Target, a PilZ domain-containing protein from an Acidobacteriota bacterium: MHPGSVNLKSESPAHPTNKSDPDRRGATRYYFAAIAEIIDLDKPGELVSVTRDLSTSGCFVKTTTPFPTGTLVRIRITHSGAEFAAIGHVTANVTPTGMGIVFTEIESNDRAILEGWLADPLSNPPD

Starting design, a 63-residue minibinder: QRRYRVELEALLETLKEAPATIIVDLDRVFRRNGISLATLDPKERKRLKRAKEEAIAILEARQ

The predicted pose of the binder on its target:
Amino acid sequence: MHPGSVNLKSESPAHPTNKSDPDRRGATRYYFAAIAEIIDLDKPGELVSVTRDLSTSGCFVKTTTPFPTGTLVRIRITHSGAEFAAIGHVTANVTPTGMGIVFTEIESNDRAILEGWLADPLSNPPD
Amino acid sequence: QRRYRVELEALLETLKEAPATIIVDLDRVFRRNGISLATLDPKERKRLKRAKEEAIAILEARQ
């Protein structure tokens, strides 16, 4: 008899957590390559690079010279002729290949652009 | 003031993977920031120019 490991919560295992799911809150990350301009707001400096991935709350930017964790930044992401801008900061996810950025202030027009990119699969894939 | 850095290797890799939209977006971003081919280090300029030419060739081969 094996009653125990089931049903305590939505613990049914093996459900992928990276699927696009319309019922989920927007933390899903998508591989997403777009030009990024990151401006250090604490001192002179800015970086032009590309994103590796993007979500409604942040992104990962490719760089071999990341800003320190906690650096306050303005970021502008350009994709398919549209531009998204936000205030944010560099997260603890800093590696030799890049840095995570969380968006902390996004105006409504910019949020609409970002959400449109992530909802439209044609914005990402080449064919 | 010229305090920006361009992550050239990341741009070059991305141009190989997704050239169509990246070429247009890159030119727009460079123009917005006052970055031209003439203002890049000569080695960087040559590499970027070659990568853009290769990306254009890839797009044209799909025609």
């Amino acid at each position: 008899m094996h009653p125990g490991s089931v049903n305590l919560k939505s613990e049914s295992p093996a459900h992928p957590t990276n699927k696009s799911d319309p019922d989920r809150r927007g933390a899903t990350r998508y591989y997403f390559a777009a030009i990024a301009e990151i401006i250090d707001l604490d001192k002179p400096g800015e970086l032009v690079s590309v994103t590796r991935d993007l979500s409604t709350s942040g992104c990962f930017v490719k760089t071999t010279t990341p800003f320190p964790t906690g650096t306050l930044v303005r970021i502008r992401i350009t994709h398919s002729g549209a531009e998204f801008a936000a205030i944010g900061h560099v997260t603890a996810n800093v590696t030799p290949t890049g840095m995570g950025i969380v968006f902390t202030e996004i105006e409504s027009n910019d949020r609409a652009i970002l959400e449109g990119w992530l909802a439209d699969p044609l914005s990402n894939p080449p064919d | 003031q010229r305090r920006y850095r361009v992550e050239l290797e990341a741009l070059l890799e991305t141009l190989k993977e997704a050239p169509a939209t990246i070429i247009v977006d890159l030119d727009r971003v460079f123009r917005r920031n006052g970055i031209s081919l003439a203002t890049l280090d000569p080695k960087e300029r040559k590499r970027l120019k070659r990568a853009k030419e290769e990306a254009i060739a890839i797009l044209e081969a799909r025609q």

The site consists of target strands and their adjoining loops. The binder's short strand and following loop pair with the backbone of target E46 and V48, its first helix lies over target V50 and K62, and its second helix covers target I35, E37 and the stretch from R76 to E83. All structures and outcomes here come from computation, and no affinity has been measured. Substitutions are always in the binder, and each mutant is made from, and compared with, the best design so far.

Note on R5K/T14L/T39D: predicted binding goes up. In the first helix, T14 touches only target V50, whereas L14 also reaches A33 and I35, a nonpolar patch suited to leucine. K5 preserves the strand pairing, loop position 39 remains off the interface, and binder E13 gains a salt bridge to target K62. The added packing is a plausible cause, though it is not tested separately. All three substitutions are carried forward.

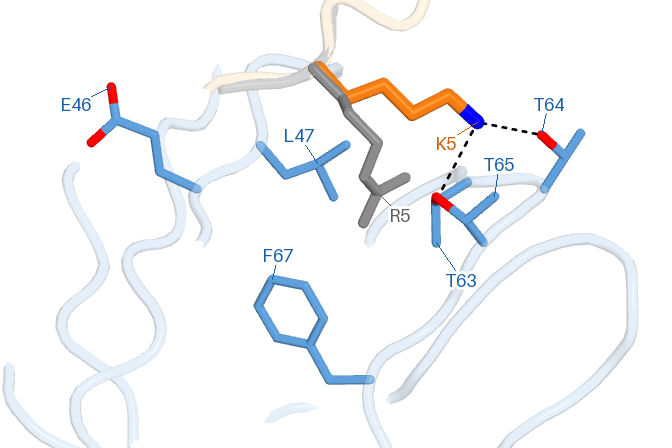
R5K near target E46, L47 and T63–T65, with the old side chain gray, the new one orange and target residues blue. These views use one predicted model apiece and draw its polar contacts as dashes; some don't hold up in repeat predictions, and the text doesn't count them.

We evaluate L11V/L14Y/E17Q. This mutant is predicted to bind more weakly than the best design so far. All three positions lie in the first helix. Shortening L11 to valine nearly removes its contact with target V50, and the salt bridge from binder E13 to target K62 disappears. Y14 adds target A34 to its neighbors and Q17 grazes target A33, apparently without compensating. The mutant is set aside.

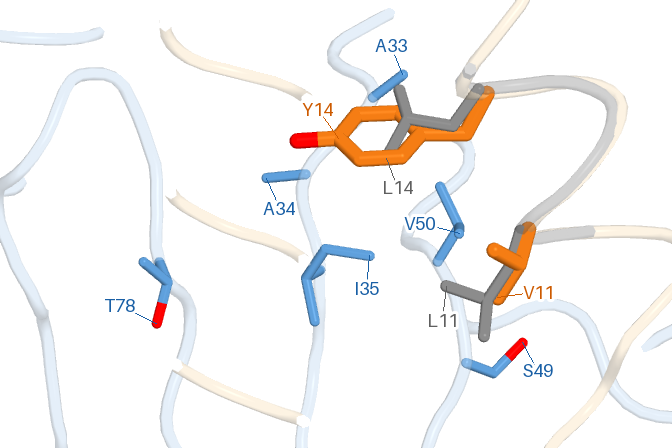
L14Y and L11V near target A33–I35, S49 and V50.

Our calculations indicate that E17P/R32E strongly disfavors complex formation. No reliable model of the complex emerges. R32, in the second helix, forms salt bridges with target E37 and E83, and a glutamate there would face two like charges. E17 has no steady target contact, but proline could distort its helix. Either change may be responsible, and neither is kept.

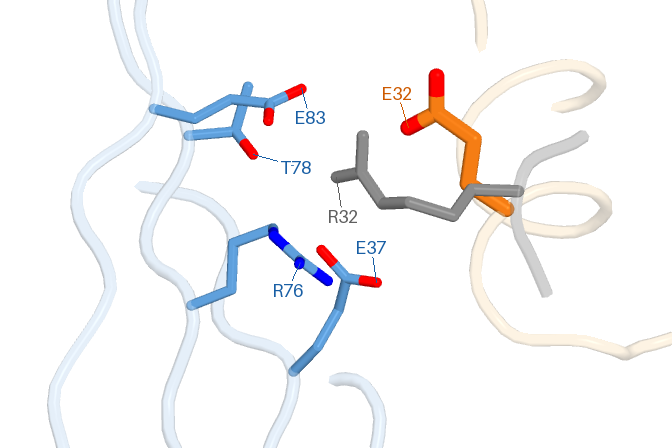
R32E laid onto the earlier design's pose, near target E37, R76, T78 and E83.

Note on Y4F: predicted binding stays about the same. Both rings pack against target E46 from the binder's strand, so the tyrosine hydroxyl appears dispensable. Binder V29 picks up a contact with target V48, with no clear benefit. Y4 is retained.

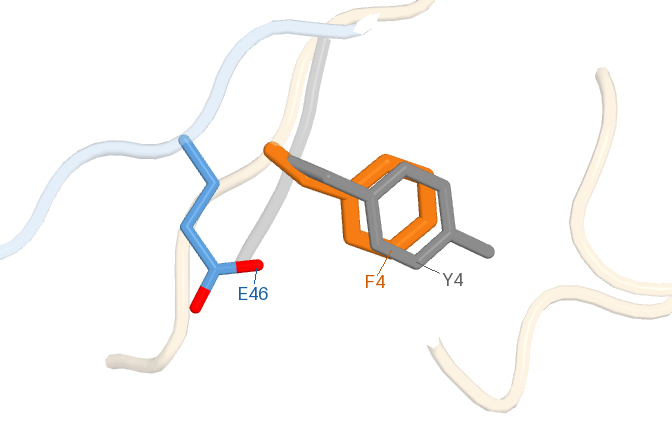
Y4F beside target E46.

We evaluate E7L/L14R. This mutant is expected to bind far more weakly than the best design so far, and its placement on the target is uncertain. E7, in the loop after the strand, hydrogen-bonds to target T63 and the backbone of T64, which a leucine side chain cannot do. R14 would also bring a charge to the nonpolar patch of target A33, I35 and V50. Both substitutions are dropped.

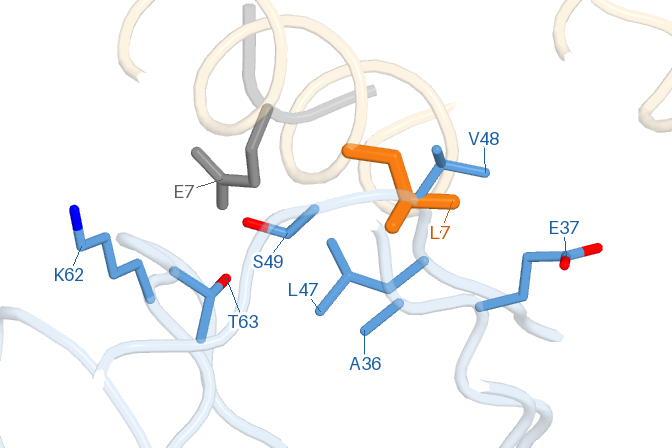
E7L laid onto the earlier design's pose, near target L47–S49, K62 and T63.

Our calculations indicate that Y4P/K5R is roughly neutral toward complex formation. P4 packs on target V48 as well as E46. R5 keeps the backbone pairing and hydrogen-bonds to target T65, but lacks the lysine's contacts with L47 and T64. The strand seems to tolerate this exchange, and the best design so far is unchanged.

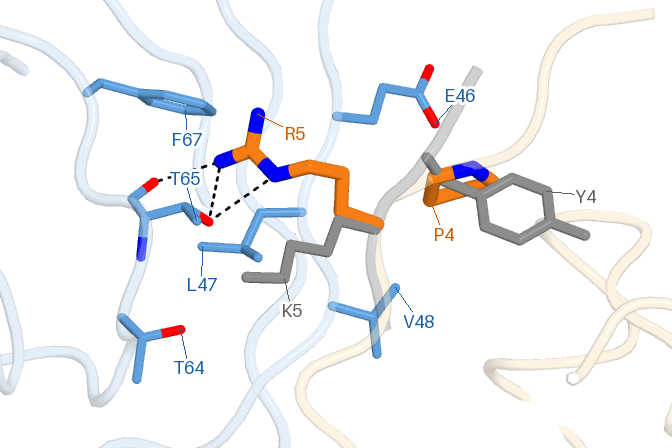
K5R and Y4P near target E46–V48, T64 and T65.

Note on E7I/R32Y: predicted binding goes down sharply. The calculation gives no trustworthy arrangement for the complex. Isoleucine cannot reproduce the side-chain hydrogen bonds of E7 to target T63 and T64, and tyrosine lacks the charge that pairs R32 with target E37 and E83. Their shares of the loss cannot be separated, and neither is kept.

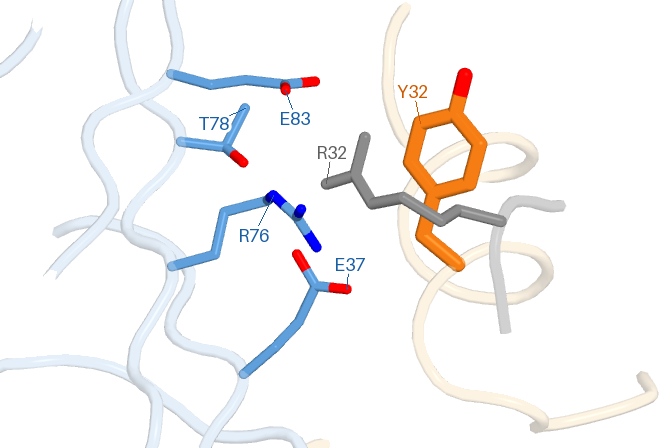
R32Y laid onto the earlier design's pose, near target E37, R76, T78 and E83.

We evaluate K5M/E7R/E13M. This mutant is predicted to bind far more weakly than the best design so far, with no dependable binding geometry. The methionines remove the groups through which K5 hydrogen-bonds to target T64 and T65 and E13 pairs with target K62. R7 puts a hydrogen-bond donor where glutamate serves as an acceptor. Any of these could contribute, and the mutant is set aside.

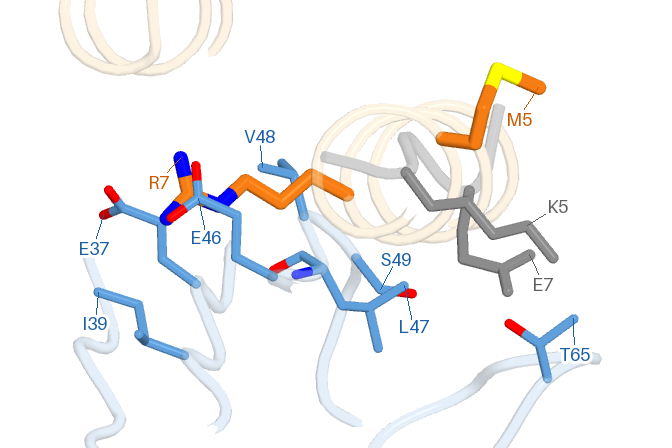
E7R and K5M laid onto the earlier design's pose, near target E46–S49 and T65.

Our calculations indicate that Y4I/K5R favors complex formation. I4 packs on target E46 as tyrosine does, and R5 hydrogen-bonds to the backbone of target T65 in place of the lysine's bond to T64. These small differences do not clearly explain the gain. Because K5R is neutral alongside P4, the preference of isoleucine for strands may help. Both substitutions are carried forward, restoring the original R5.

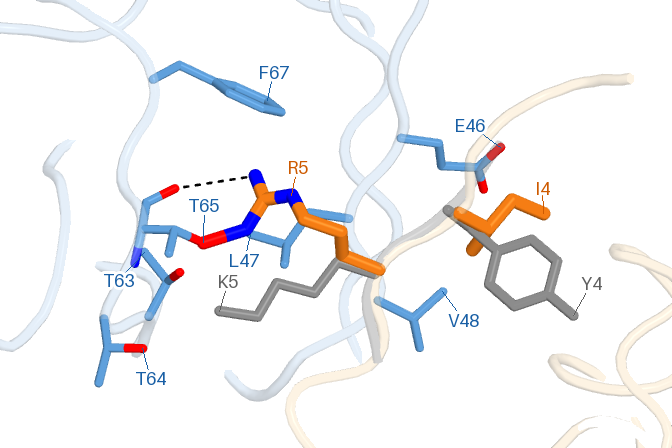
K5R and Y4I near target E46–V48 and T63–T65.

Note on E17T: predicted binding goes up substantially. E17 only brushes target A33, and T17 has no steady target contact, so the effect is probably indirect. Binder T21 gains a hydrogen bond to the backbone of target S80, while binder I22 and V29 pack on target I35 and T78, respectively; binder L14 loses its contact with I35. Threonine in the first helix may help seat the following loop and helix. E17T is carried forward.

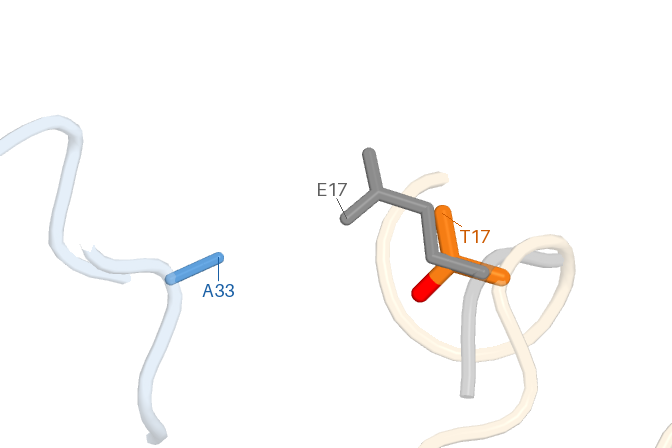
E17T beside target A33.

We evaluate E7D. This mutant is predicted to bind far more weakly than the best design so far. Aspartate keeps the charge and the backbone pairing with target V48, but loses the hydrogen bonds to T63 and T64 and the packing on L47. Binder A10 and L11 also lose contacts with target K62 and V50. This single substitution suggests that the carboxylate needs glutamate's full reach, and E7 is retained.

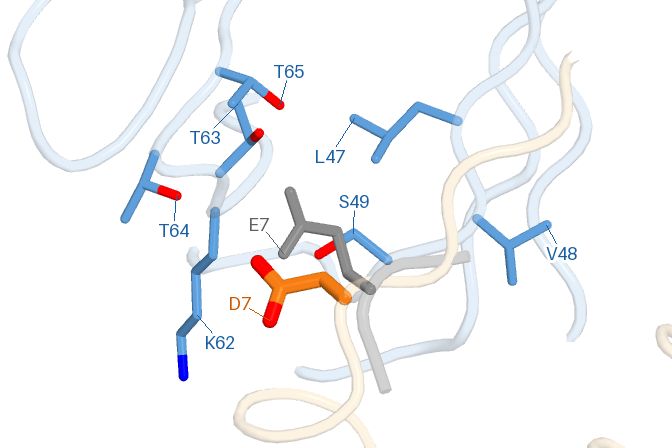
E7D near target L47–S49 and K62–T65.

Our calculations indicate that A10Y strongly disfavors complex formation. Like alanine, Y10 packs on target V50 and K62, and it also reaches T63. However, binder T21 loses its hydrogen bond to target S80, and binder I22 and V29 separate from target I35 and T78. A larger, more polar side chain in the first helix may disturb how the second sits. A10 is retained.

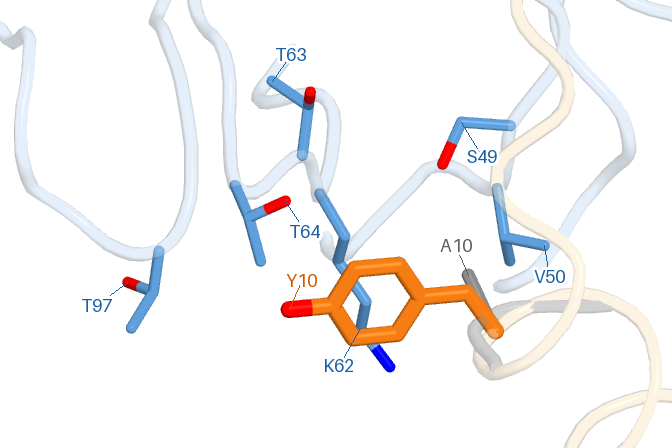
A10Y near target S49, V50 and K62–T64.

Note on R3T/E7M: predicted binding goes down markedly. The binder shifts on the target. T3, just before the strand, still hydrogen-bonds to target E46 but lacks the backbone pairing of R3 and its packing on target P44. M7 only packs on target V48, and binder R5 loses its pairing with E46 and V48. This is consistent with E7 anchoring the strand, although R3T may contribute. Neither is kept.

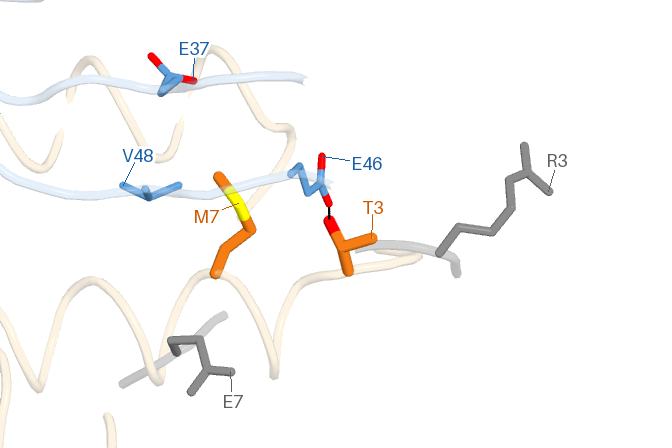
E7M and R3T near target E37, E46 and V48, with the old binder laid onto the new pose.

We evaluate L26K. This mutant is expected to bind far more weakly than the best design so far. K26 still packs on target I35 from the second helix, but binder L14 and T21 lose their contacts with target A33 and S80. A charged group is probably costly against this nonpolar surface, and L26 is retained.

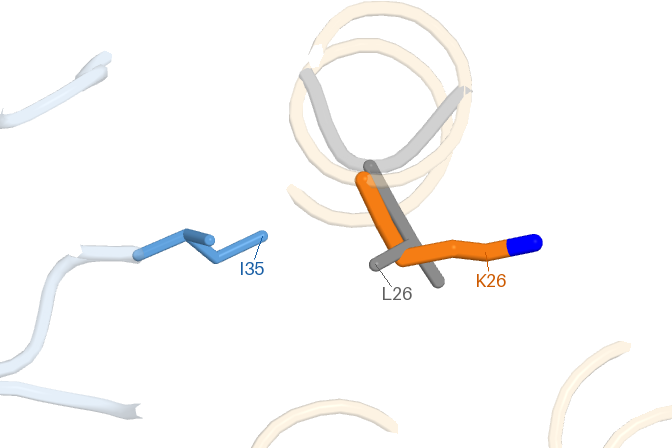
L26K beside target I35.

Our calculations indicate that A10S strongly disfavors complex formation. Serine still touches target V50 and K62, so the local contacts do not explain the loss. As with A10Y, the T21 hydrogen bond to target S80 and the I22 contact with target I35 disappear. Both replacements add bulk and a hydroxyl where a methyl group apparently fits best. A10 stays.

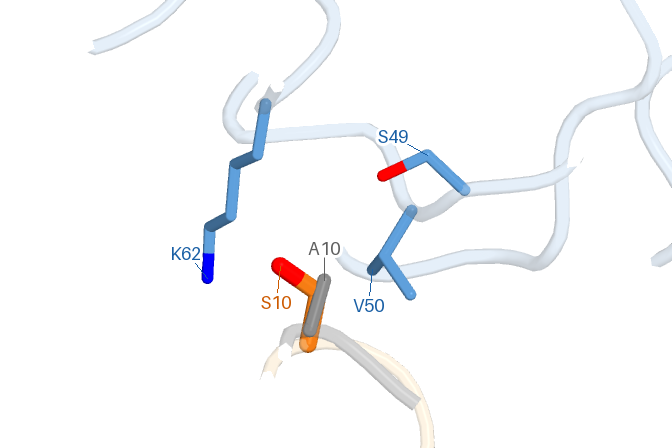
A10S near target S49, V50 and K62.

Note on D25S/R32Q: predicted binding goes down steeply. Both positions lie in the second helix. S25 still packs on target T78 but lacks the aspartate's hydrogen bonds to the backbone of S80 and G81. Neutral Q32 loses the salt bridges to target E37 and E83 and only grazes R76. Either loss could loosen this helix, and neither substitution is kept.

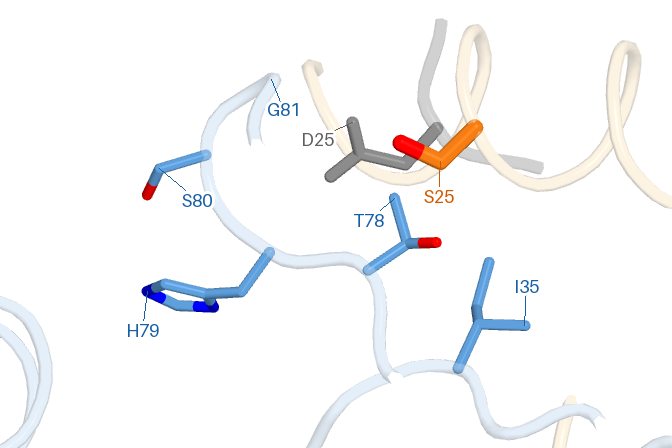
D25S near target I35 and T78–G81.

The best design overall is Y4I/T14L/E17T/T39D relative to the start. It has a confidently modelled interface and is predicted to bind far more strongly than the starting design.

Final design: QRRIRVELEALLELLKTAPATIIVDLDRVFRRNGISLADLDPKERKRLKRAKEEAIAILEARQ

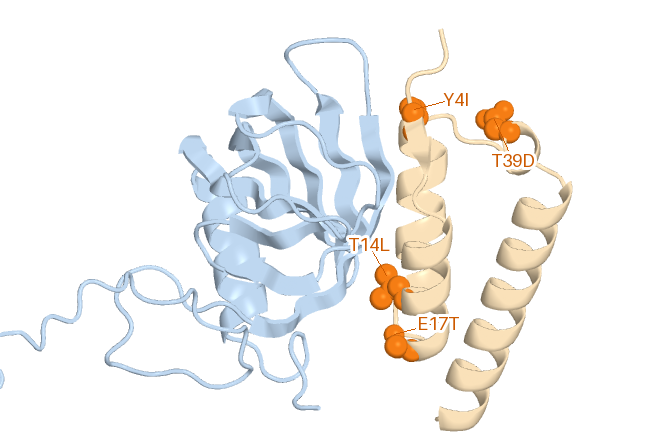
The final complex, with the target pale blue, the binder pale orange and side chains that differ from the start as orange spheres.

The predictions favor a binder whose residues 3–7 pair with the backbone of target E46 and V48, with glutamate at position 7 reaching target T63 and T64; even aspartate is a poor replacement. Position 4 tolerates several side chains, and isoleucine with R5 is the best combination tested. The nonpolar surface of target A33, I35 and V50 is best met by a small A10 and leucines at 11, 14 and 26, with I22 and V29 alongside. Added bulk or polarity at 10 and lysine at 26 are to be avoided. Threonine is favored over glutamate at 17, apparently indirectly.

Around this patch, the favored design pairs E13 with target K62, directs T21 and D25 toward the backbone of the target's S80–G81 loop, and presents R28 to target E83 and R32 to both E37 and E83. Every mutant lacking R32 fares far worse in the predictions, so it is best kept, although it is never substituted alone.